# A nanobody against an endonuclease domain-containing protein from Microbacteriaceae

The target was an endonuclease domain-containing protein from the bacterial family Microbacteriaceae, and the sequence used may be just one domain of it.

Target sequence: MPGAGLAVRFQQVVAGHRVDALIGERLVVQLDGFAFHSTAADRTRDAAHDRELVARGYTVLRFTYSEVLHRWDVVERSIARAIAQGAHLAR

Starting nanobody (VHH): DVQLQESGGGLVQAGGSLRLSCAASGSIASLLSVGWWRQAPGKEREFVARIFLGRLIKLADSVKGRFTISIDSAENTLALQMNRLKPEDTAVYYCFATNGGRYWGQGTQVTVSS

Computed backbone of the complex, before any changes:
Amino acid sequence: MPGAGLAVRFQQVVAGHRVDALIGERLVVQLDGFAFHSTAADRTRDAAHDRELVARGYTVLRFTYSEVLHRWDVVERSIARAIAQGAHLAR
Amino acid sequence: DVQLQESGGGLVQAGGSLRLSCAASGSIASLLSVGWWRQAPGKEREFVARIFLGRLIKLADSVKGRFTISIDSAENTLALQMNRLKPEDTAVYYCFATNGGRYWGQGTQVTVSS
């Protein structure tokens, strides 16, 4: 069953970076900072952190505030697909 | 599997309040998404409220300002506080969660009389 043994941890520090969620061992979910409008420097830093995680073997899904509010179907489906493909499992 | 069980439904007069609770077989605070949907007679199931990543709340436009969704970590429950109830809020309310798969409770009836 896809949900059996699935561990979800929020606000986890992964490879020196705080992530919004870690699903299992290797699936990272990031939500853009919606509390205030981010700067270009903030977005560049986030992109670099995501690339570092990918280089270290993590799968990273990053969603915008707009996607979570208005395209929930996309958010839910993206996470479910990654889990079905085993992206959360240890290598 | 995540098992979900709703409680707190009942009959209430228009303008009144009601609080629904949803218990989960595992830790509700660590589910990716938890929320509420409802289904009125003869209508399709419709979204009411959701919490994503334990903190991002979405409410349907029709309930904004009247309903509040929260997680009670101490009781391990998801709550829906419903205020200023209207007859149009009459429906079966379903607790809903995702954590890779989709999980539904059995539903609890809320009836708002005029």

The site was largely hydrophobic. The target's helices supplied Tyr65, Val68, Leu69, His70, Trp72, Glu76, Ile79, Ala80 and Ile83, and its strands supplied Val8, Phe10, Asp20, Ile23, Val29 and Leu31. Loops added Met1 through Ala4, Leu6 and Gln11. Residues are numbered sequentially along each chain, with no antibody numbering scheme.

The starting nanobody was modelled against this surface through its binding loops, CDR1, CDR2 and CDR3. Each mutant was made from the best design so far, called the working design, and compared with it. All structures and binding outcomes here were predicted by computer, and none was measured.

1. With Gly100 to Leu in CDR3, the predicted interface became far weaker. The glycine had only grazed the target's Leu6, Ala80 and Ile83, and the mutant could not be placed on the target with confidence. A larger, less flexible residue may not have suited the loop as it then lay, but there were no reliable new contacts to confirm this. The change was dropped.

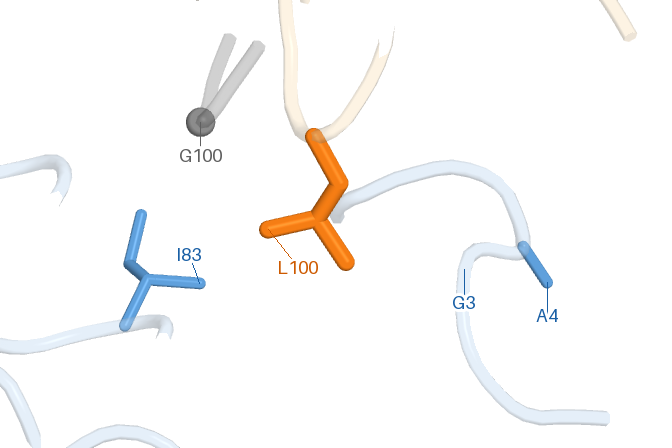
Gly100 to Leu, with the old residue in gray, the new side chain in orange and the target's Gly3, Ala4 and Ile83 in blue. Here and below, any dashes link polar atoms that lie close in one sampled model; only those that persist from model to model count as bonds in the text.

2. After Arg50 to Val in CDR2, predicted affinity was greatly reduced. The arginine had formed a hydrogen bond to the backbone of the target's Val68 and rested against its Trp72, whereas the mutant had no dependable binding orientation. Valine is short and has no side-chain hydrogen-bond donor, so it probably could not fill either role. Arg50 was kept.

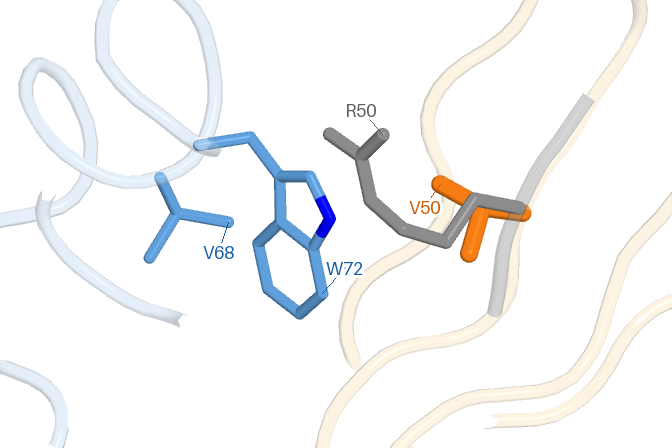
Arg50 to Val, shown with the target's Val68 and Trp72.

3. The modelled grip of the Arg50 to Ile mutant loosened sharply. Again no trustworthy complex emerged. Isoleucine offers more hydrocarbon than valine, but it is no better able to donate the arginine's hydrogen bond to the target's Val68 backbone. The extra bulk apparently did not compensate, and the starting sequence remained the working design.

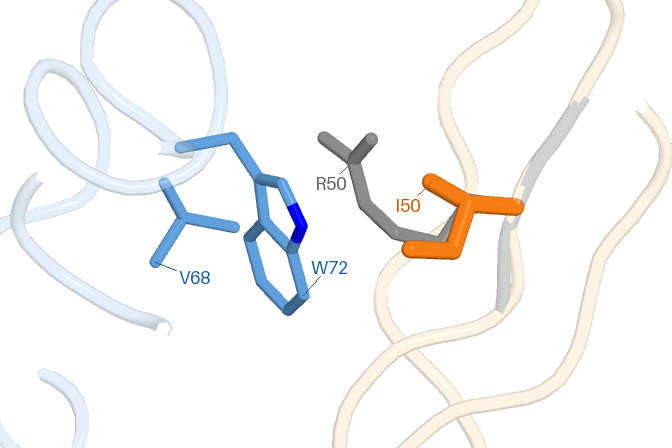
Arg50 to Ile, overlaid on the earlier design's pose beside the target's Val68 and Trp72.

4. Changing Leu56 to Phe in CDR2 brought a large loss in predicted complex formation. The leucine had nestled among the target's Leu31, Tyr65 and Val68, and with phenylalanine the nanobody's position became uncertain. Both side chains are hydrophobic, which suggested that the size or flat shape of the ring was at fault. Leu56 stayed.

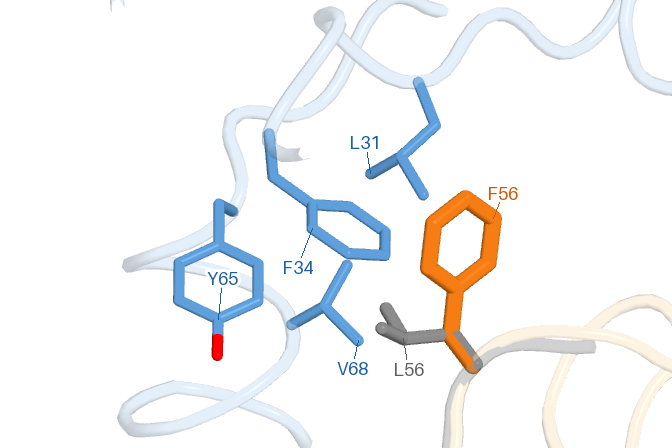
Leu56 to Phe, overlaid on the earlier design's pose with the target's Leu31, Phe34, Tyr65 and Val68.

5. With Ala29 to Ser in CDR1, computed binding came out about equal to that of the working design. Alanine and serine alike only brushed the target's Phe10. A small hydroxyl group at the margin of the interface seemed to have little to gain or disturb, and the change was not carried forward.

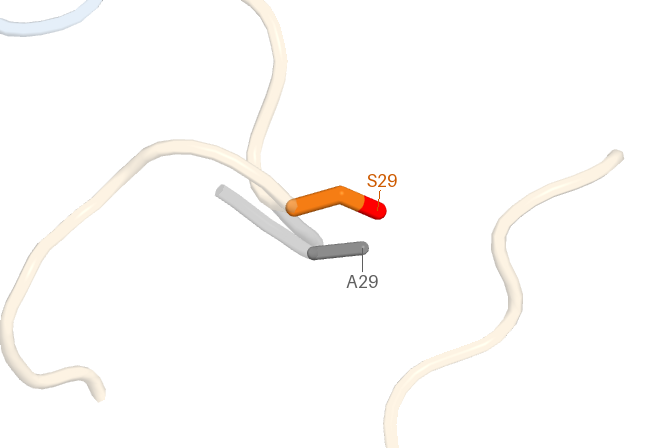
Ala29 to Ser, with no target residue near enough to be drawn.

6. Modelled binding moved steeply downward after Arg50 to Tyr. Tyrosine could in principle stack on the target's Trp72 and donate a hydrogen bond, yet the mutant yielded no convincing complex. Together with the valine and isoleucine results, this suggested that the starting design relied on arginine's reach, charge or bonding geometry near the target's Val68 backbone. The arginine was again retained.

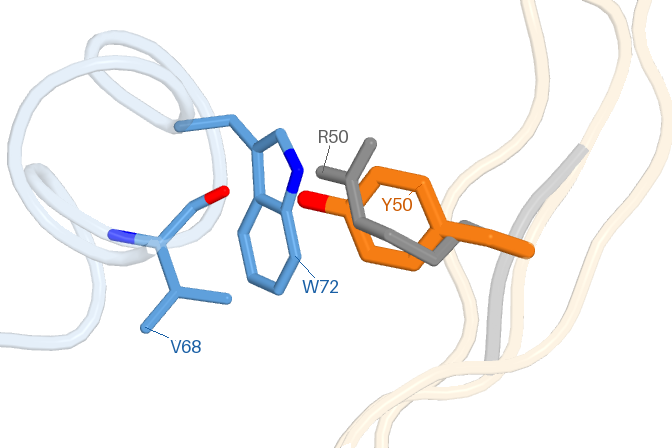
Arg50 to Tyr, superimposed on the earlier design's pose with the target's Val68 and Trp72.

7. With Arg102 to Gln in CDR3, the computed interface became much weaker. The arginine had formed a salt bridge with the target's Glu76, and the mutant could not be positioned reliably. Glutamine is polar but shorter and uncharged, so loss of the ion pair was a plausible cause. The change was discarded.

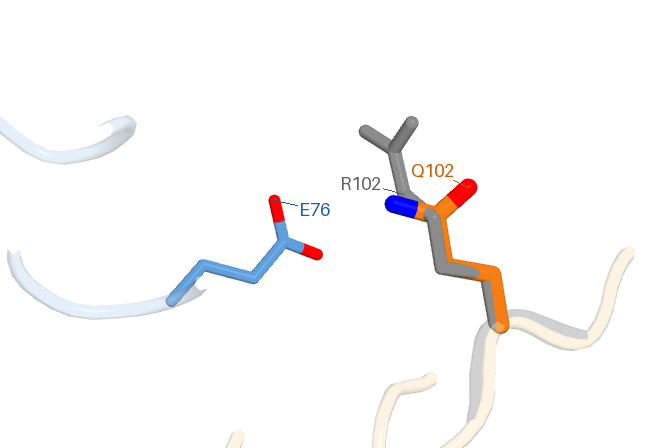
Arg102 to Gln, overlaid on the earlier design's pose beside the target's Glu76.

8. After Ile57 to Phe in CDR2, predicted affinity improved. The local contacts did not explain this, since the isoleucine had scarcely reached the target's Leu69 and the phenylalanine made no lasting contact with the target. Elsewhere, the nanobody's Asn99 gained a hydrogen bond to the backbone of the target's Leu6, so the effect may have come indirectly through the seating of the loops. This mutant became the working design.

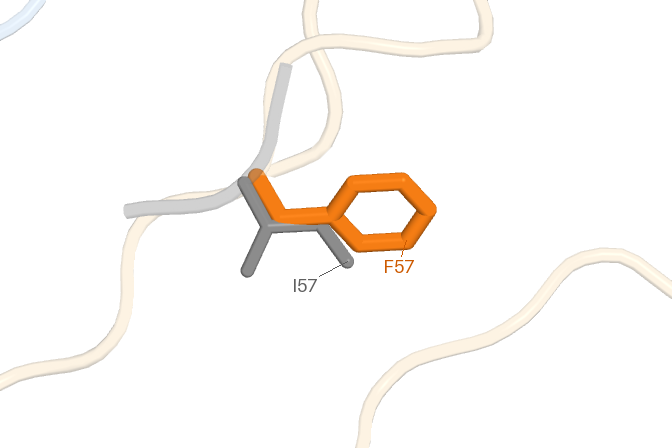
Ile57 to Phe, with no target residue lying close enough to be shown.

9. The predicted grip of the Leu56 to Trp mutant loosened greatly. In the working design the leucine lay against the target's Tyr65 and Val68. The tryptophan instead met the target's Phe10, Leu31 and Trp72, with the nanobody bound in a different orientation. As with phenylalanine at this position, an aromatic ring was probably too bulky for the space that leucine filled. Leu56 was kept.

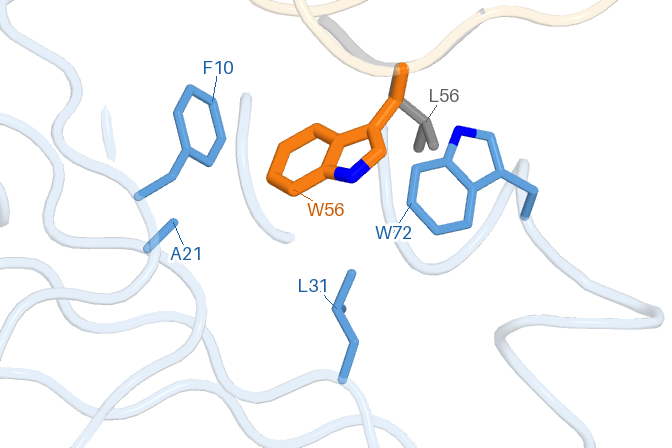
Leu56 to Trp, with the earlier nanobody laid onto the new pose and the target's Phe10, Ala21, Leu31 and Trp72 drawn.

10. Changing Phe52 to Tyr in CDR2 brought a gain in predicted complex formation. The phenylalanine had contacted the target's Val68, Trp72, Val75 and Ile79, while the tyrosine lay against Val68, Leu69 and Trp72. The nanobody's Leu32 and Leu53 now also reached the target's Trp72, and its Arg55 leaned on the target's Leu31. In exchange, nanobody Leu32 left the target's Ile23, and nanobody Asn99 lost its bond to the target's Leu6. The added hydroxyl may have steered the ring away from a nonpolar patch and so resettled its neighbours around the tryptophan. Tyr52 joined Phe57 in the working design.

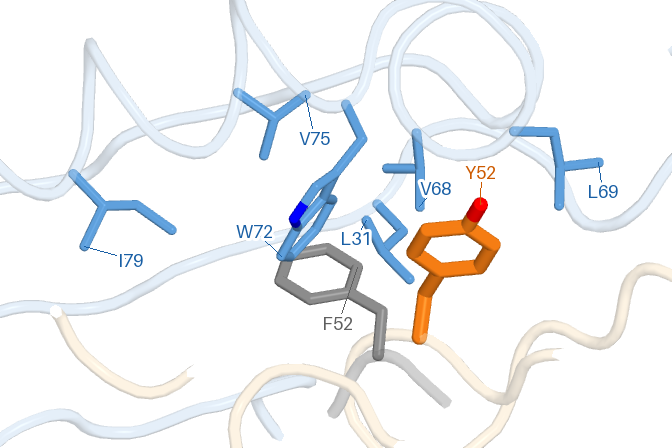
Phe52 to Tyr among the target's Leu31, Val68, Leu69, Trp72, Val75 and Ile79.

11. With Arg55 to Leu in CDR2, computed binding came out weaker than for the working design. The arginine had made a salt bridge with the target's Asp20, a hydrogen bond to its Tyr65 and a packing contact with its Leu31. Leucine merely skimmed these residues and the target's Gln11. This spot appeared to suit a long side chain with a charged tip, and Arg55 stayed.

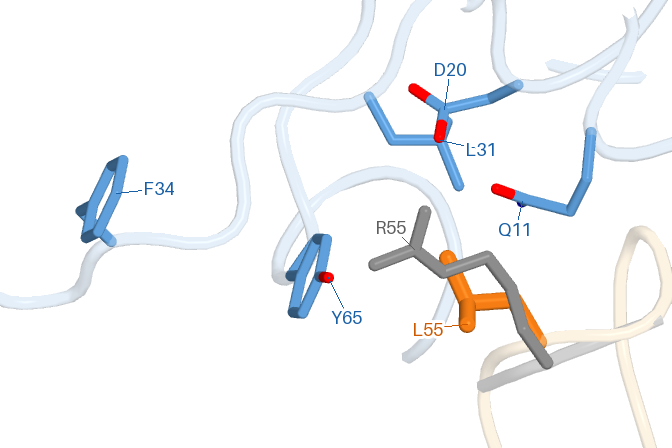
Arg55 to Leu, shown with the target's Gln11, Asp20, Leu31, Phe34 and Tyr65.

12. Modelled binding moved upward when Gly100 to Leu was tried again, now alongside Phe57 and Tyr52. The glycine had held no persistent contact in this design. Leucine settled against the target's Pro2, Gly3, Leu6, Glu76 and Ala80, and its backbone formed a hydrogen bond to that glutamate. The contrast with the first mutant suggested that the intervening changes had positioned CDR3 where a leucine could fit between the target's N-terminal loop and the neighbouring helix. Leu100 was carried forward.

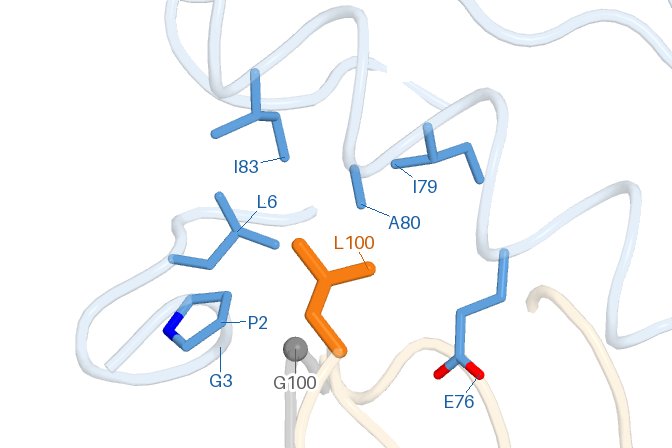
Gly100 to Leu among the target's Pro2, Gly3, Leu6, Glu76, Ile79, Ala80 and Ile83.

13. With Asn99 to Trp in CDR3, the predicted interface became weaker. The asparagine's hydrogen bond to the backbone of the target's Gly3 gave way to packing against the target's Leu6 and Val8. Next door, the nanobody's Leu100 reached the target's Ile83 but lost Pro2, Leu6 and its backbone bond to Glu76. The large ring seemed to displace a well-seated neighbour, and the change was dropped.

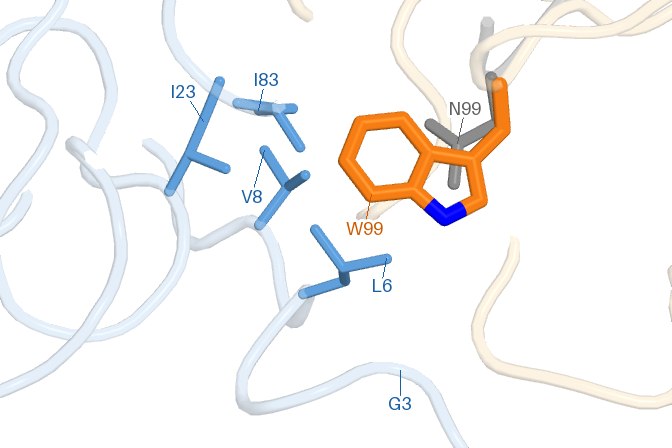
Asn99 to Trp, shown with the target's Gly3, Leu6, Val8, Ile23 and Ile83.

14. After Ser33 to Leu in CDR1, predicted affinity was essentially unchanged. Both side chains rested on the target's Trp72. In the mutant, the nanobody's Asn99 and Leu100 lost their respective hydrogen bonds to the target's Gly3 and Glu76, which may have offset any benefit from a more hydrophobic contact. Ser33 was retained.

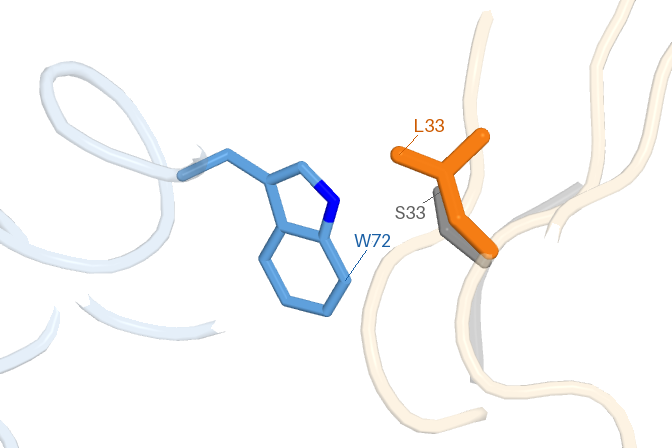
Ser33 to Leu beside the target's Trp72.

15. The modelled grip of the Leu53 to Ile mutant neither tightened nor loosened appreciably. This CDR2 position kept its contacts with the target's Phe10, Leu31 and Trp72 but gave up Val68. The nanobody's Thr98 gained packing against the target's Trp72, while its Leu100 lost the backbone bond to the target's Glu76. The patch apparently tolerated either branching pattern, and Leu53 stayed.

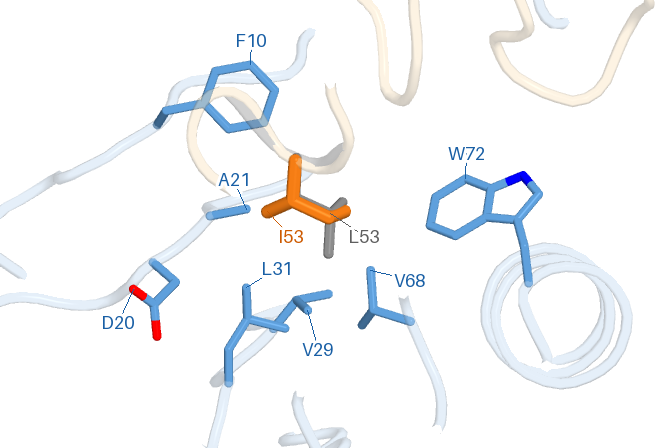
Leu53 to Ile among the target's Phe10, Asp20, Ala21, Val29, Leu31, Val68 and Trp72.

16. Changing Ala29 to Leu made no clear difference to predicted complex formation. Leucine lay against the target's Phe10, which alanine had hardly reached, but the fuller contact brought no evident advantage. As the serine mutant had also suggested, this position seemed peripheral. The alanine was kept.

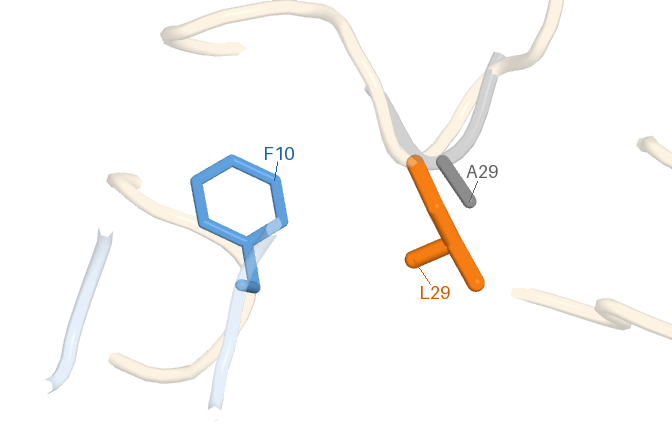
Ala29 to Leu beside the target's Phe10.

17. With the reversion of Tyr52 to Phe, computed binding came out far weaker than for the working design. The tyrosine had lain against the target's Val68, Leu69 and Trp72, and without its hydroxyl no credible binding orientation was found. Phe52 had supported a complex while the nanobody had Gly100, but both mutants that paired it with Leu100 fared badly. The benefit of Leu100 therefore appeared to depend on Tyr52, which was retained.

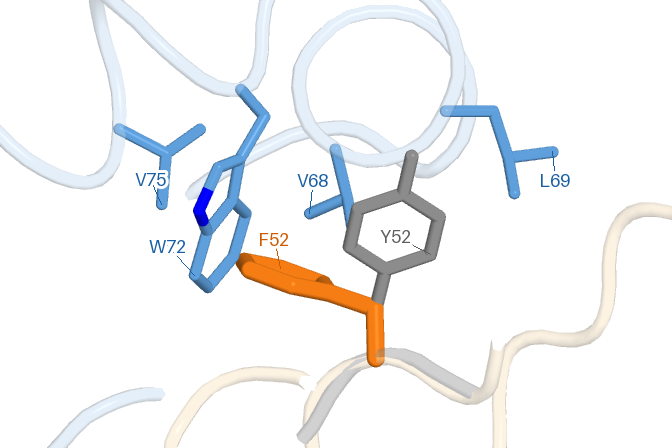
Tyr52 to Phe, overlaid on the earlier design's pose with the target's Val68, Leu69, Trp72 and Val75.

The best design overall was mutant 12, which combined Phe52 to Tyr, Ile57 to Phe and Gly100 to Leu. Its predicted binding was far better than that of the starting nanobody, and its interface was modelled with confidence.

Final nanobody: DVQLQESGGGLVQAGGSLRLSCAASGSIASLLSVGWWRQAPGKEREFVARIYLGRLFKLADSVKGRFTISIDSAENTLALQMNRLKPEDTAVYYCFATNLGRYWGQGTQVTVSS

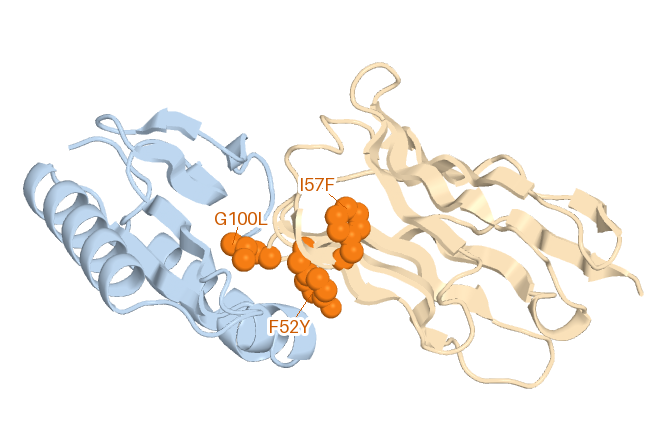
The whole final complex, with the target in pale blue, the nanobody in pale orange and the side chains that differ from the start as orange spheres.

The predictions favored a binder that gathered around the target's Trp72 and covered the adjoining hydrophobic surface, using nanobody Leu32, Ser33, Tyr52, Leu53 and Leu56, with a hydrogen bond from Thr98. They preferred tyrosine to phenylalanine at position 52, accepted leucine or isoleucine at 53, and called for leucine over an aromatic ring at 56. Phenylalanine at 57 helped without steady contact with the target. With Tyr52 present, leucine at 100 extended the packing to the target's N-terminal loop. Nanobody positions 29 and 33 were indifferent to the changes tried.

Around this core, the predictions favored polar side chains: arginine at 55 for the target's Asp20 and Tyr65, and asparagine at 99 for the backbone of its Gly3. The nanobody's Lys58 bonded to the target's Leu69 backbone but was never varied. Arginine was also favored at 50 and 102, although both positions were tested only in the starting design and neither was among the main final contacts. The changes to avoid, by these predictions, were uncharged replacements for those arginines, bulky rings at 56 or 99, and Leu100 without Tyr52.